Refining a nanobody against a DUF4440 domain protein

The surface this nanobody covers on its target, a DUF4440 domain-containing protein from Sphingomonadales, spans several strands, a short helix and the loops between them. Aromatic and aliphatic side chains lie there among scattered charges. Every structure and binding outcome here is a computed prediction, with no affinity measurement behind it.

The target sequence is MTQRAEIIASEERLRSAMLARDIAALDALLCDDALFIDQNGAQISKAADLAMHRSGRLEIASLDYAPDMLVRCYGEAAATCVTAEIRGTFDGAAFSGRFVYSRVWTRGPNGWRVAQAHCSAVPATG

The starting binder is EVQLVESGGGLVQAGGSLRLSCVASGIDSETSFLAWYRQPPGNERDWVATIMRLLTIEADSVKGRFTVSRDNAKNTLYLQMNSLEPEDTATYYCWDLASDIWGQGTLVTVSS

In silico complex, binder last:
């Protein structure tokens, strides 16, 4: 399997883990020192991210990626960029949005893990 | 110990704007998520907006009108509220996921 194909499969595992609120899978797919930067420049740790998912307050109903995910491979590292349409609820209140995700993946002993991620919101309808 | 202090509420006419602040102390920035909730008079506390991993989300009822942001250097969460409607009248609360602590609230009244 090509490295590009491995990264695409890892992105799919991450997407599925978020939809299923699979904390063990999320933990396995994130570096322990993973750094998340939101659309406002706020830095969010792996521990904080897992705590939100573990709380059960966030439910992701759909997480749909555009077909043109960019993947760039650099041996032990890779970068991805993908646009996602997200719908869900937080404490029962509905939300939706469109976002561009940029992620850096590194190869670990048990597969690829996210080392850093950043997102920016985009208008859903111009 | 964790303390959250909201400010910026007040009386505003429909169509107006307000900016709320929540100053947090005693939180661990590595594990903190802060969110805005509101409690309309005589009603339950409802989620308004949150900053979480890789996205900022707002309830659909306020999307396009309210914007949440955070200044990590100041441990401050903001809520920019535009195009306010009488239905937005509520006490607005800040909440910290890690400690499950709430602030005292700040009252926003939107007149017709």
């Amino acid at each position: 399997m090509t490295q590009r194909a491995e990264i695409i499969a890892s992105e799919e595992r991450l997407r599925s883990a978020m939809l299923a609120r699979d904390i063990a899978a999320l933990d396995a797919l994130l570096c322990d020192d993973a750094l998340f930067i939101d659309q406002n420049g706020a830095q969010i740790s792996k521990a904080a991210d897992l705590a939100m998912h573990r709380s059960g307050r966030l439910e992701i109903a759909s997480l749909d990626y555009a077909p043109d995910m960019l993947v760039r491979c650099y041996g032990e590292a890779a970068a991805t960029c993908v646009t996602a349409e997200i719908r869900g609820t937080f404490d029962g209140a509905a939300f939706s949005g469109r976002f561009v995700y940029s992620r850096v993946w590194t190869r670990g002993p048990n597969g690829w893990r996210v080392a850093q991620a950043h997102c920016s919101a985009v208008p859903a309808t111009g | 110990e964790v303390q959250l202090v909201e400010s910026g509420g007040g009386l505003v006419q429909a169509g107006g704007s307000l900016r709320l602040s929540c100053v947090a102390s005693g939180i661990d920035s590595e594990t903190s998520f802060l969110a805005w909730y509101r409690q309309p008079p005589g009603n339950e506390r409802d989620w308004v907006a949150t900053i979480m991993r890789l996205l900022t989300i707002e309830a659909d009822s306020v999307k396009g009108r309210f914007t949440v942001s955070r200044d990590n250097a100041k441990n401050t969460l903001y809520l920019q509220m535009n195009s306010l409607e009488p239905e937005d009248t509520a006490t607005y609360y800040c909440w910290d996921l890690a400690s499950d602590i709430w602030g005292q609230g700040t009252l926003v009244t939107v007149s017709s």

Residues are numbered sequentially along each chain, not by an antibody scheme. Each variant is made from, and compared with, the best design so far, called the parent.

At the start, the binder's CDR2 loop supplies much of the interface: Arg53 forms a salt bridge with target Asp49, and Leu54 lies against target Phe36, Tyr101 and the strand bearing Cys119. The binder's framework helps too, with Trp47 on target Phe90 and Phe95.

Against the parent, Ile57Val likely ties on predicted binding. Valine is one carbon shorter than isoleucine but still rests on target Phe95, which may be why the trim matters little. The parent stays.

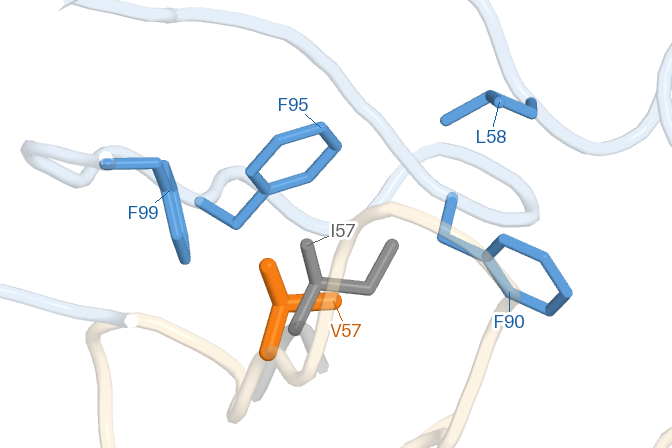
Ile57Val near target Leu58, Phe90, Phe95 and Phe99, with the old side chain gray, the new one orange and target residues blue. These views use one predicted model apiece and draw its polar contacts as dashes; the text counts only contacts that most of the models share.

After Phe33Arg/Thr50Lys/Leu54Phe, the binder is predicted to hold the target more loosely than the parent does. The variant cannot be placed reliably, so its contacts are unknown. In the parent, binder Phe33 touches target Ile44, Ala48 and Met52, and binder Thr50 touches target Phe90. Two positive charges may suit these nonpolar neighbors poorly, though the added bulk at 54 could also contribute.

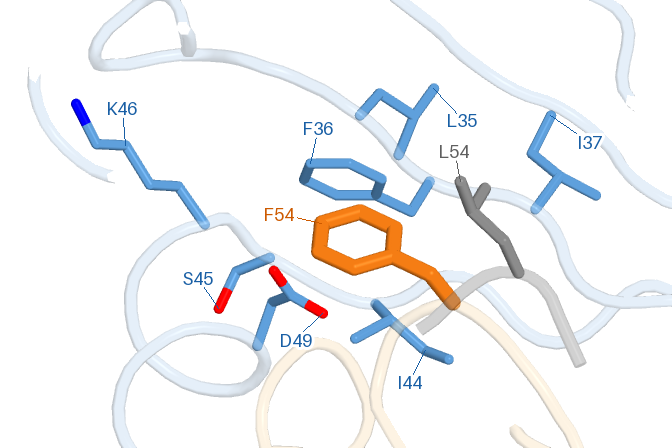
Leu54Phe, laid onto the parent's pose, near target Phe36, Ile37, Ile44 and Asp49.

Thr31Pro/Thr50Leu/Leu54Phe is likely a setback for predicted binding, again without a trustworthy model of the complex. Binder Thr31 only grazes the target, but proline could reshape CDR1, and the other two changes enlarge side chains already in contact. Leu54Phe recurs here, which makes it a suspect without isolating it.

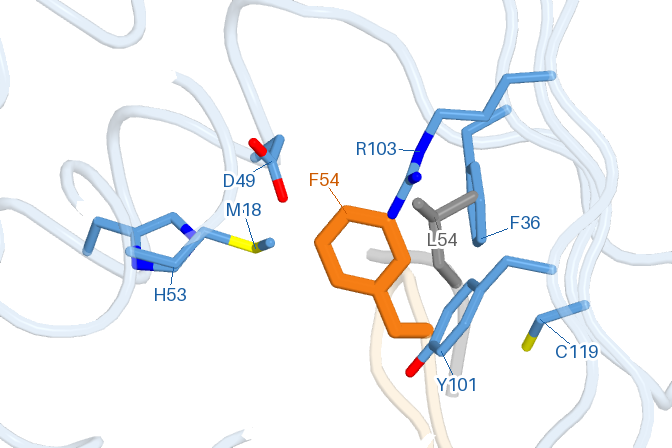
Leu54Phe near target Phe36, Asp49, Tyr101 and Cys119.

If you make Glu30Ile/Ile57Asn/Leu97Asn, predicted binding goes down, and the binder's position is uncertain. In the parent, Ile57 lies on target Phe95 and the CDR3 residue Leu97 on target Ala51 and Met52. Asparagine may be too polar for those spots. Binder Glu30 makes a backbone hydrogen bond with target Ser45, and the part its replacement plays is unknown.

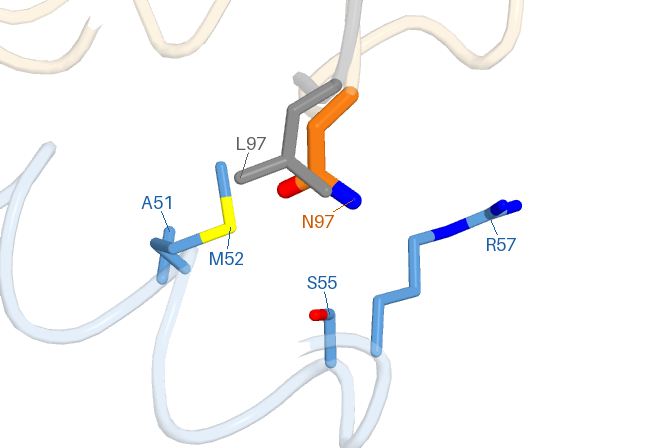
Leu97Asn, laid onto the parent's pose, near target Ala51, Met52, Ser55 and Arg57.

Met52Ile is expected to tie with the parent on binding. The binder's new isoleucine keeps the methionine's contacts with target Met52 and Leu58 and adds target Phe90. This nonpolar patch seems to accept either shape, and the parent is retained.

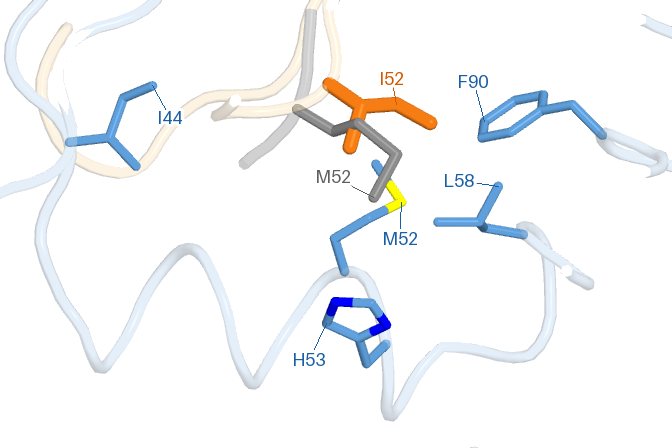
Met52Ile near target Met52, Leu58 and Phe90.

After Leu54Trp/Ala59Met/Leu97Trp, the modelled grip is looser than the parent's, and no dependable pose emerges. All three changes add bulk. Binder Ala59 only brushes target Ala93 and Ala94, but both leucines already sit against the target, where tryptophan may not fit.

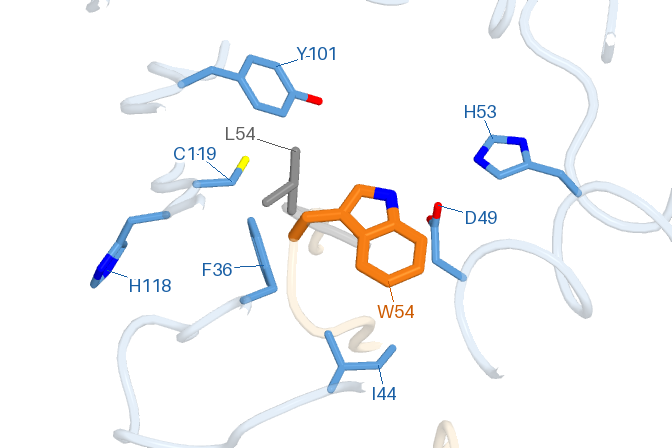
Leu54Trp near target Phe36, Tyr101, His118 and Cys119.

Thr56Val is likely a wash for predicted binding. Replacing the hydroxyl with a methyl removes a hydrogen bond to target Gln39 while preserving the packing against it. That bond appears to be worth little, and the starting design remains the parent.

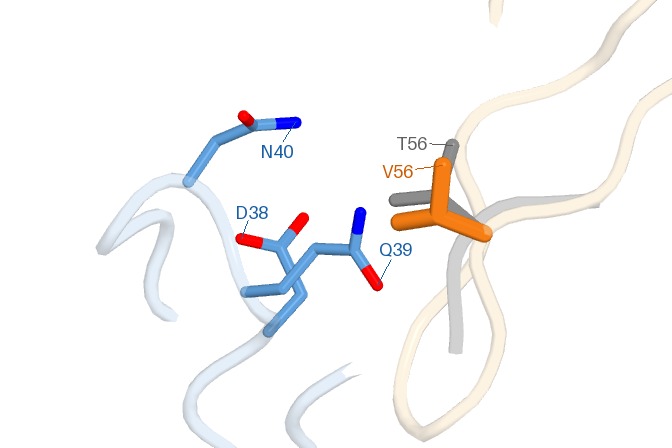
Thr56Val near target Asp38, Gln39 and Asn40.

If you make Leu54Gly/Thr56Ala/Ile57Leu, predicted binding goes up. Binder Gly54 gives up the leucine's broad packing, Ala56 only skims target Gln39, and Phe33 loses target Ile44 and Ala48. Binder Leu57, however, reaches target Phe99 as well as Phe95, and neighboring Leu55 now meets target Tyr101 and Cys119, formerly covered by Leu54. Removing bulk may let CDR2 settle differently, although no single change can take the credit. This variant becomes the parent.

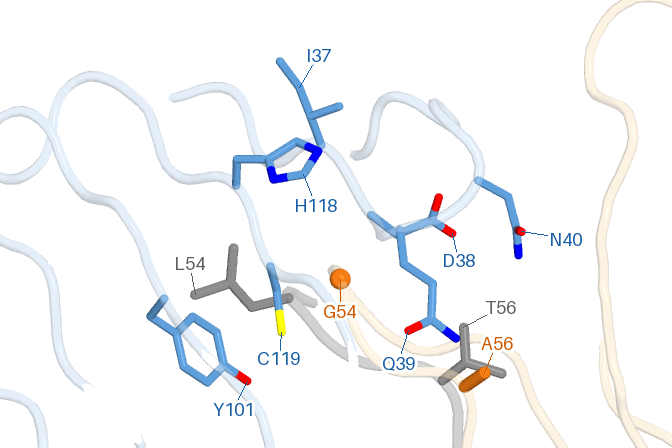
Leu54Gly and Thr56Ala near target Asp38, Gln39, Tyr101 and Cys119.

Against this parent, Glu30Asp likely ties on predicted binding. Either residue makes a backbone hydrogen bond with target Ser45, so side-chain length seems unimportant. The change is not kept.

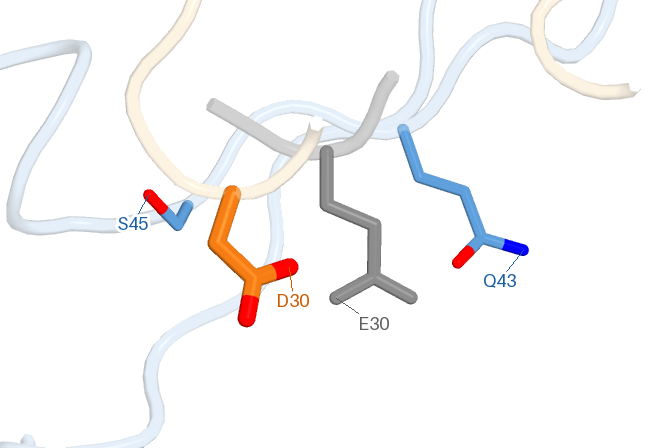
Glu30Asp near target Gln43 and Ser45.

After Leu55Met, the binder is predicted to hold the target far more tightly than the parent does. Methionine keeps the leucine's contacts with target Phe99, Tyr101 and Cys119 and extends to target Ile86. Binder Ile51 also gains target Ile44. A longer, unbranched, flexible side chain plausibly fills this hydrophobic pocket more completely. Met55 is carried forward.

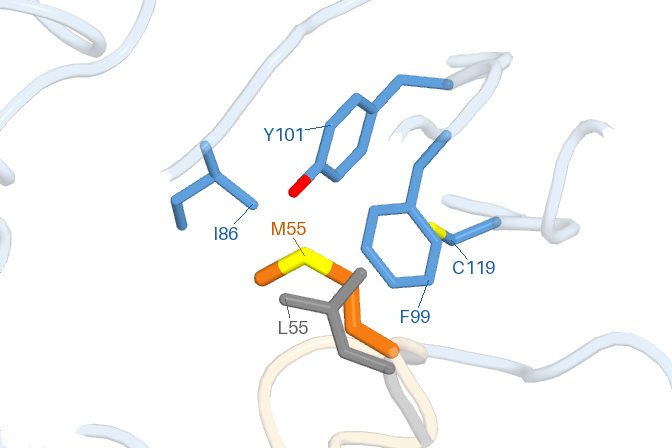
Leu55Met near target Ile86, Phe99, Tyr101 and Cys119.

Leu97Trp is likely a large setback for predicted binding. Tryptophan keeps target Ala51 and Met52 and adds Ser55, but CDR2 pays: binder Met55 loses target Ile86, Ile51 loses target Ile44, and Arg53 loses target Met18. The big ring may shift the whole binder, so that a local gain costs better contacts elsewhere. Leu97 stays.

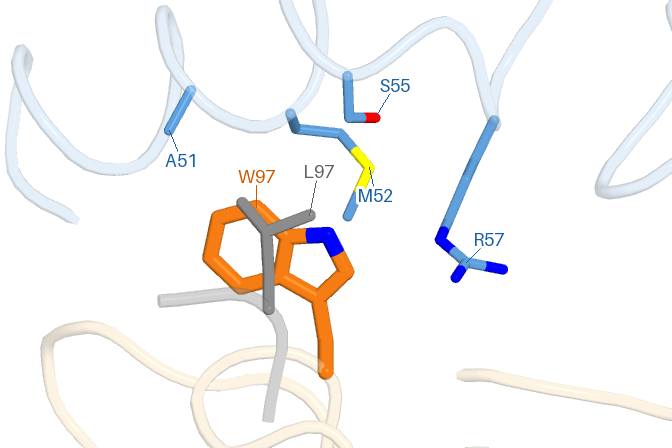
Leu97Trp near target Ala51, Met52, Ser55 and Arg57.

If you make Thr31Ser/Met52Gln/Gly54Ser, predicted binding drops sharply. Binder Ser31 remains peripheral, and Gln52 still touches target Met52 and Leu58, now with a polar amide. Binder Ser54 gains packing on target Asp38 and Cys119 and a hydrogen bond to the latter's backbone, while Ile51 loses target Ile44. The contacts alone do not explain so large a fall, though burying the amide or losing glycine's flexibility might.

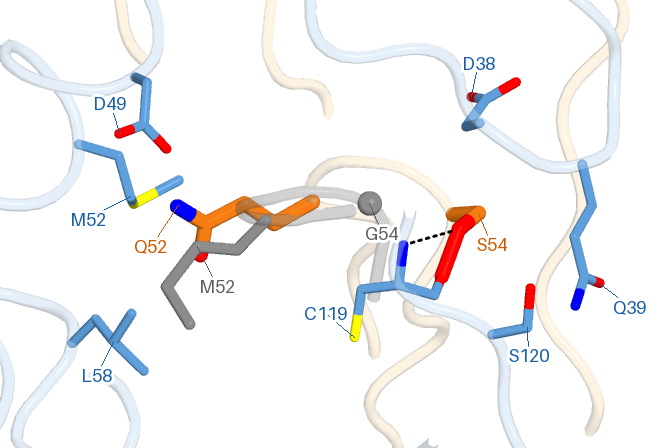
Gly54Ser and Met52Gln near target Asp38, Met52, Leu58 and Cys119.

Against the parent, Arg53Ser likely wins on predicted binding. The arginine's salt bridge to target Asp49 goes, along with its packing on target Met18 and hydrogen bond to target His53. Serine stays against target Phe36, hydrogen-bonds to Asp49, and adds backbone hydrogen bonds with Asp49 and Tyr101. A small polar residue may satisfy this site at less cost than a long charged one, which in the starting design also lay near the like charge of target Arg103. Ser53 joins the parent.

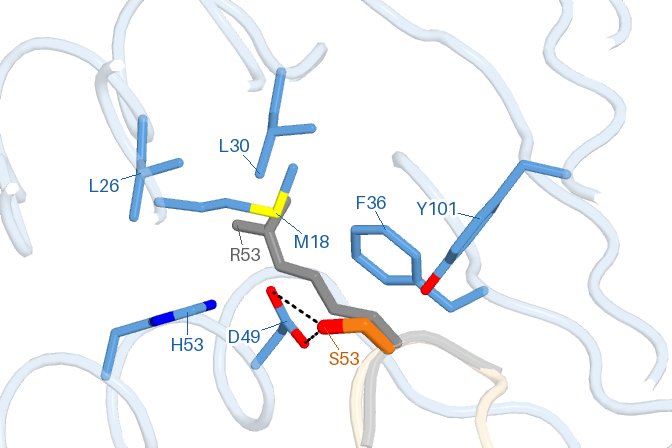
Arg53Ser near target Met18, Phe36, Asp49, His53 and Tyr101.

After Ser32Gln/Thr50Tyr/Gly54Pro, the computed hold is far looser than the parent's. Binder Gln32 hardly reaches the target, Tyr50 adds target Met52 to Phe90, and Pro54 presses on target Tyr101 and Cys119. Meanwhile binder Ser53 loses its backbone hydrogen bond with target Asp49, and Ile51 loses target Ile44. A rigid proline or a bulky tyrosine could be displacing CDR2, but their effects cannot be separated.

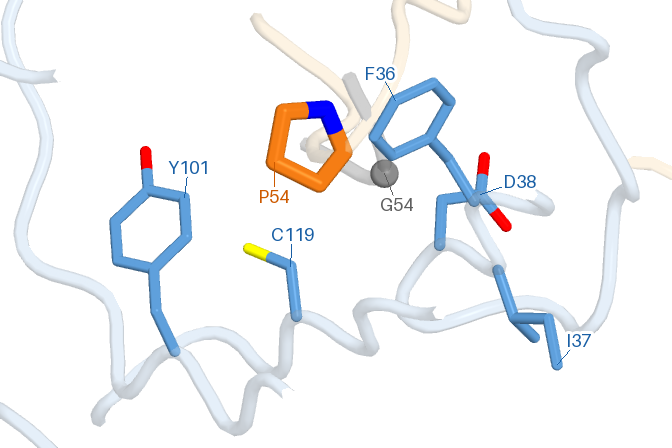
Gly54Pro near target Phe36, Asp38, Tyr101 and Cys119.

Phe33Ile/Met52Phe/Glu58Phe is likely a wash for predicted binding. Binder Ile33 trades target Phe90 for Ala48, Phe52 adds target Asp49 to the methionine's contacts, and Phe58 stays at the margin. Binder Asp100 gains a salt bridge with target Arg57, but Ser53 loses target Phe36 and its backbone bond with Asp49. Gains and losses may cancel, and the parent stands.

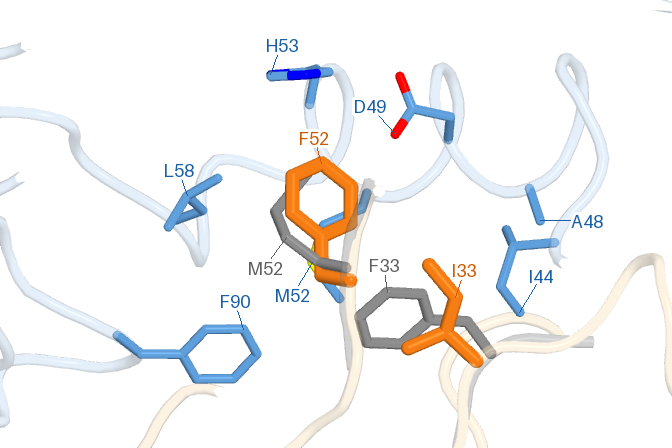
Met52Phe and Phe33Ile near target Ala48, Asp49, Met52, Leu58 and Phe90.

If you make Glu30Asp in this parent, predicted binding stays put. The backbone hydrogen bond with target Ser45 again survives the shortening, and Glu30 is retained.

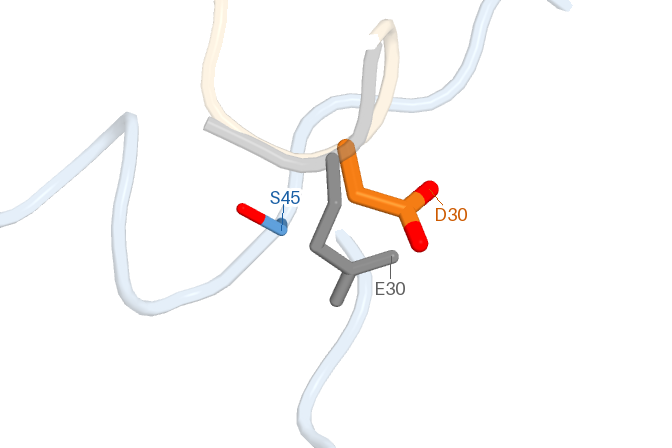
Glu30Asp beside target Ser45.

The best design overall is therefore Arg53Ser/Leu54Gly/Leu55Met/Thr56Ala/Ile57Leu, with five consecutive changes in CDR2. It is predicted to bind far better than the starting design, through a confidently modelled interface.

Its sequence is EVQLVESGGGLVQAGGSLRLSCVASGIDSETSFLAWYRQPPGNERDWVATIMSGMALEADSVKGRFTVSRDNAKNTLYLQMNSLEPEDTATYYCWDLASDIWGQGTLVTVSS

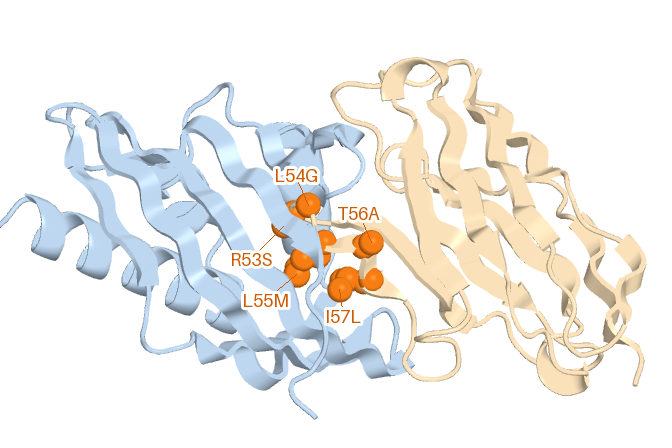
The whole final complex, with the target pale blue, the binder pale orange and the side chains that differ from the start as orange spheres.

For this target, the predictions favor a compact CDR2 with a well-placed hydrophobic anchor. Binder position 55 does best with methionine, reaching target Ile86, Phe99, Tyr101 and Cys119, and position 53 prefers a small hydrogen-bonding serine to arginine beside target Asp49. Glycine at 54 and leucine at 57, against target Phe95 and Phe99, are favored as part of a set with Ala56. Nonpolar residues suit binder position 52, against target Met52 and Leu58, and leucine suits 97, against the target's helix. Framework contacts persist from start to finish, notably binder Trp47 on target Phe90 and Phe95, Tyr37 with target Asp91, and Asp60 with target Ala94 and Ser96. Conservative changes at binder positions 30, 52, 56 and 57 make little predicted difference.

The predictions argue most clearly against tryptophan at binder position 97. They also discourage new side chains at 54, larger ones at 50, and polar or charged residues on the nonpolar patches, although those changes appear only in combinations. Extra contacts at one position are a poor guide when they come at the expense of the fit of CDR2.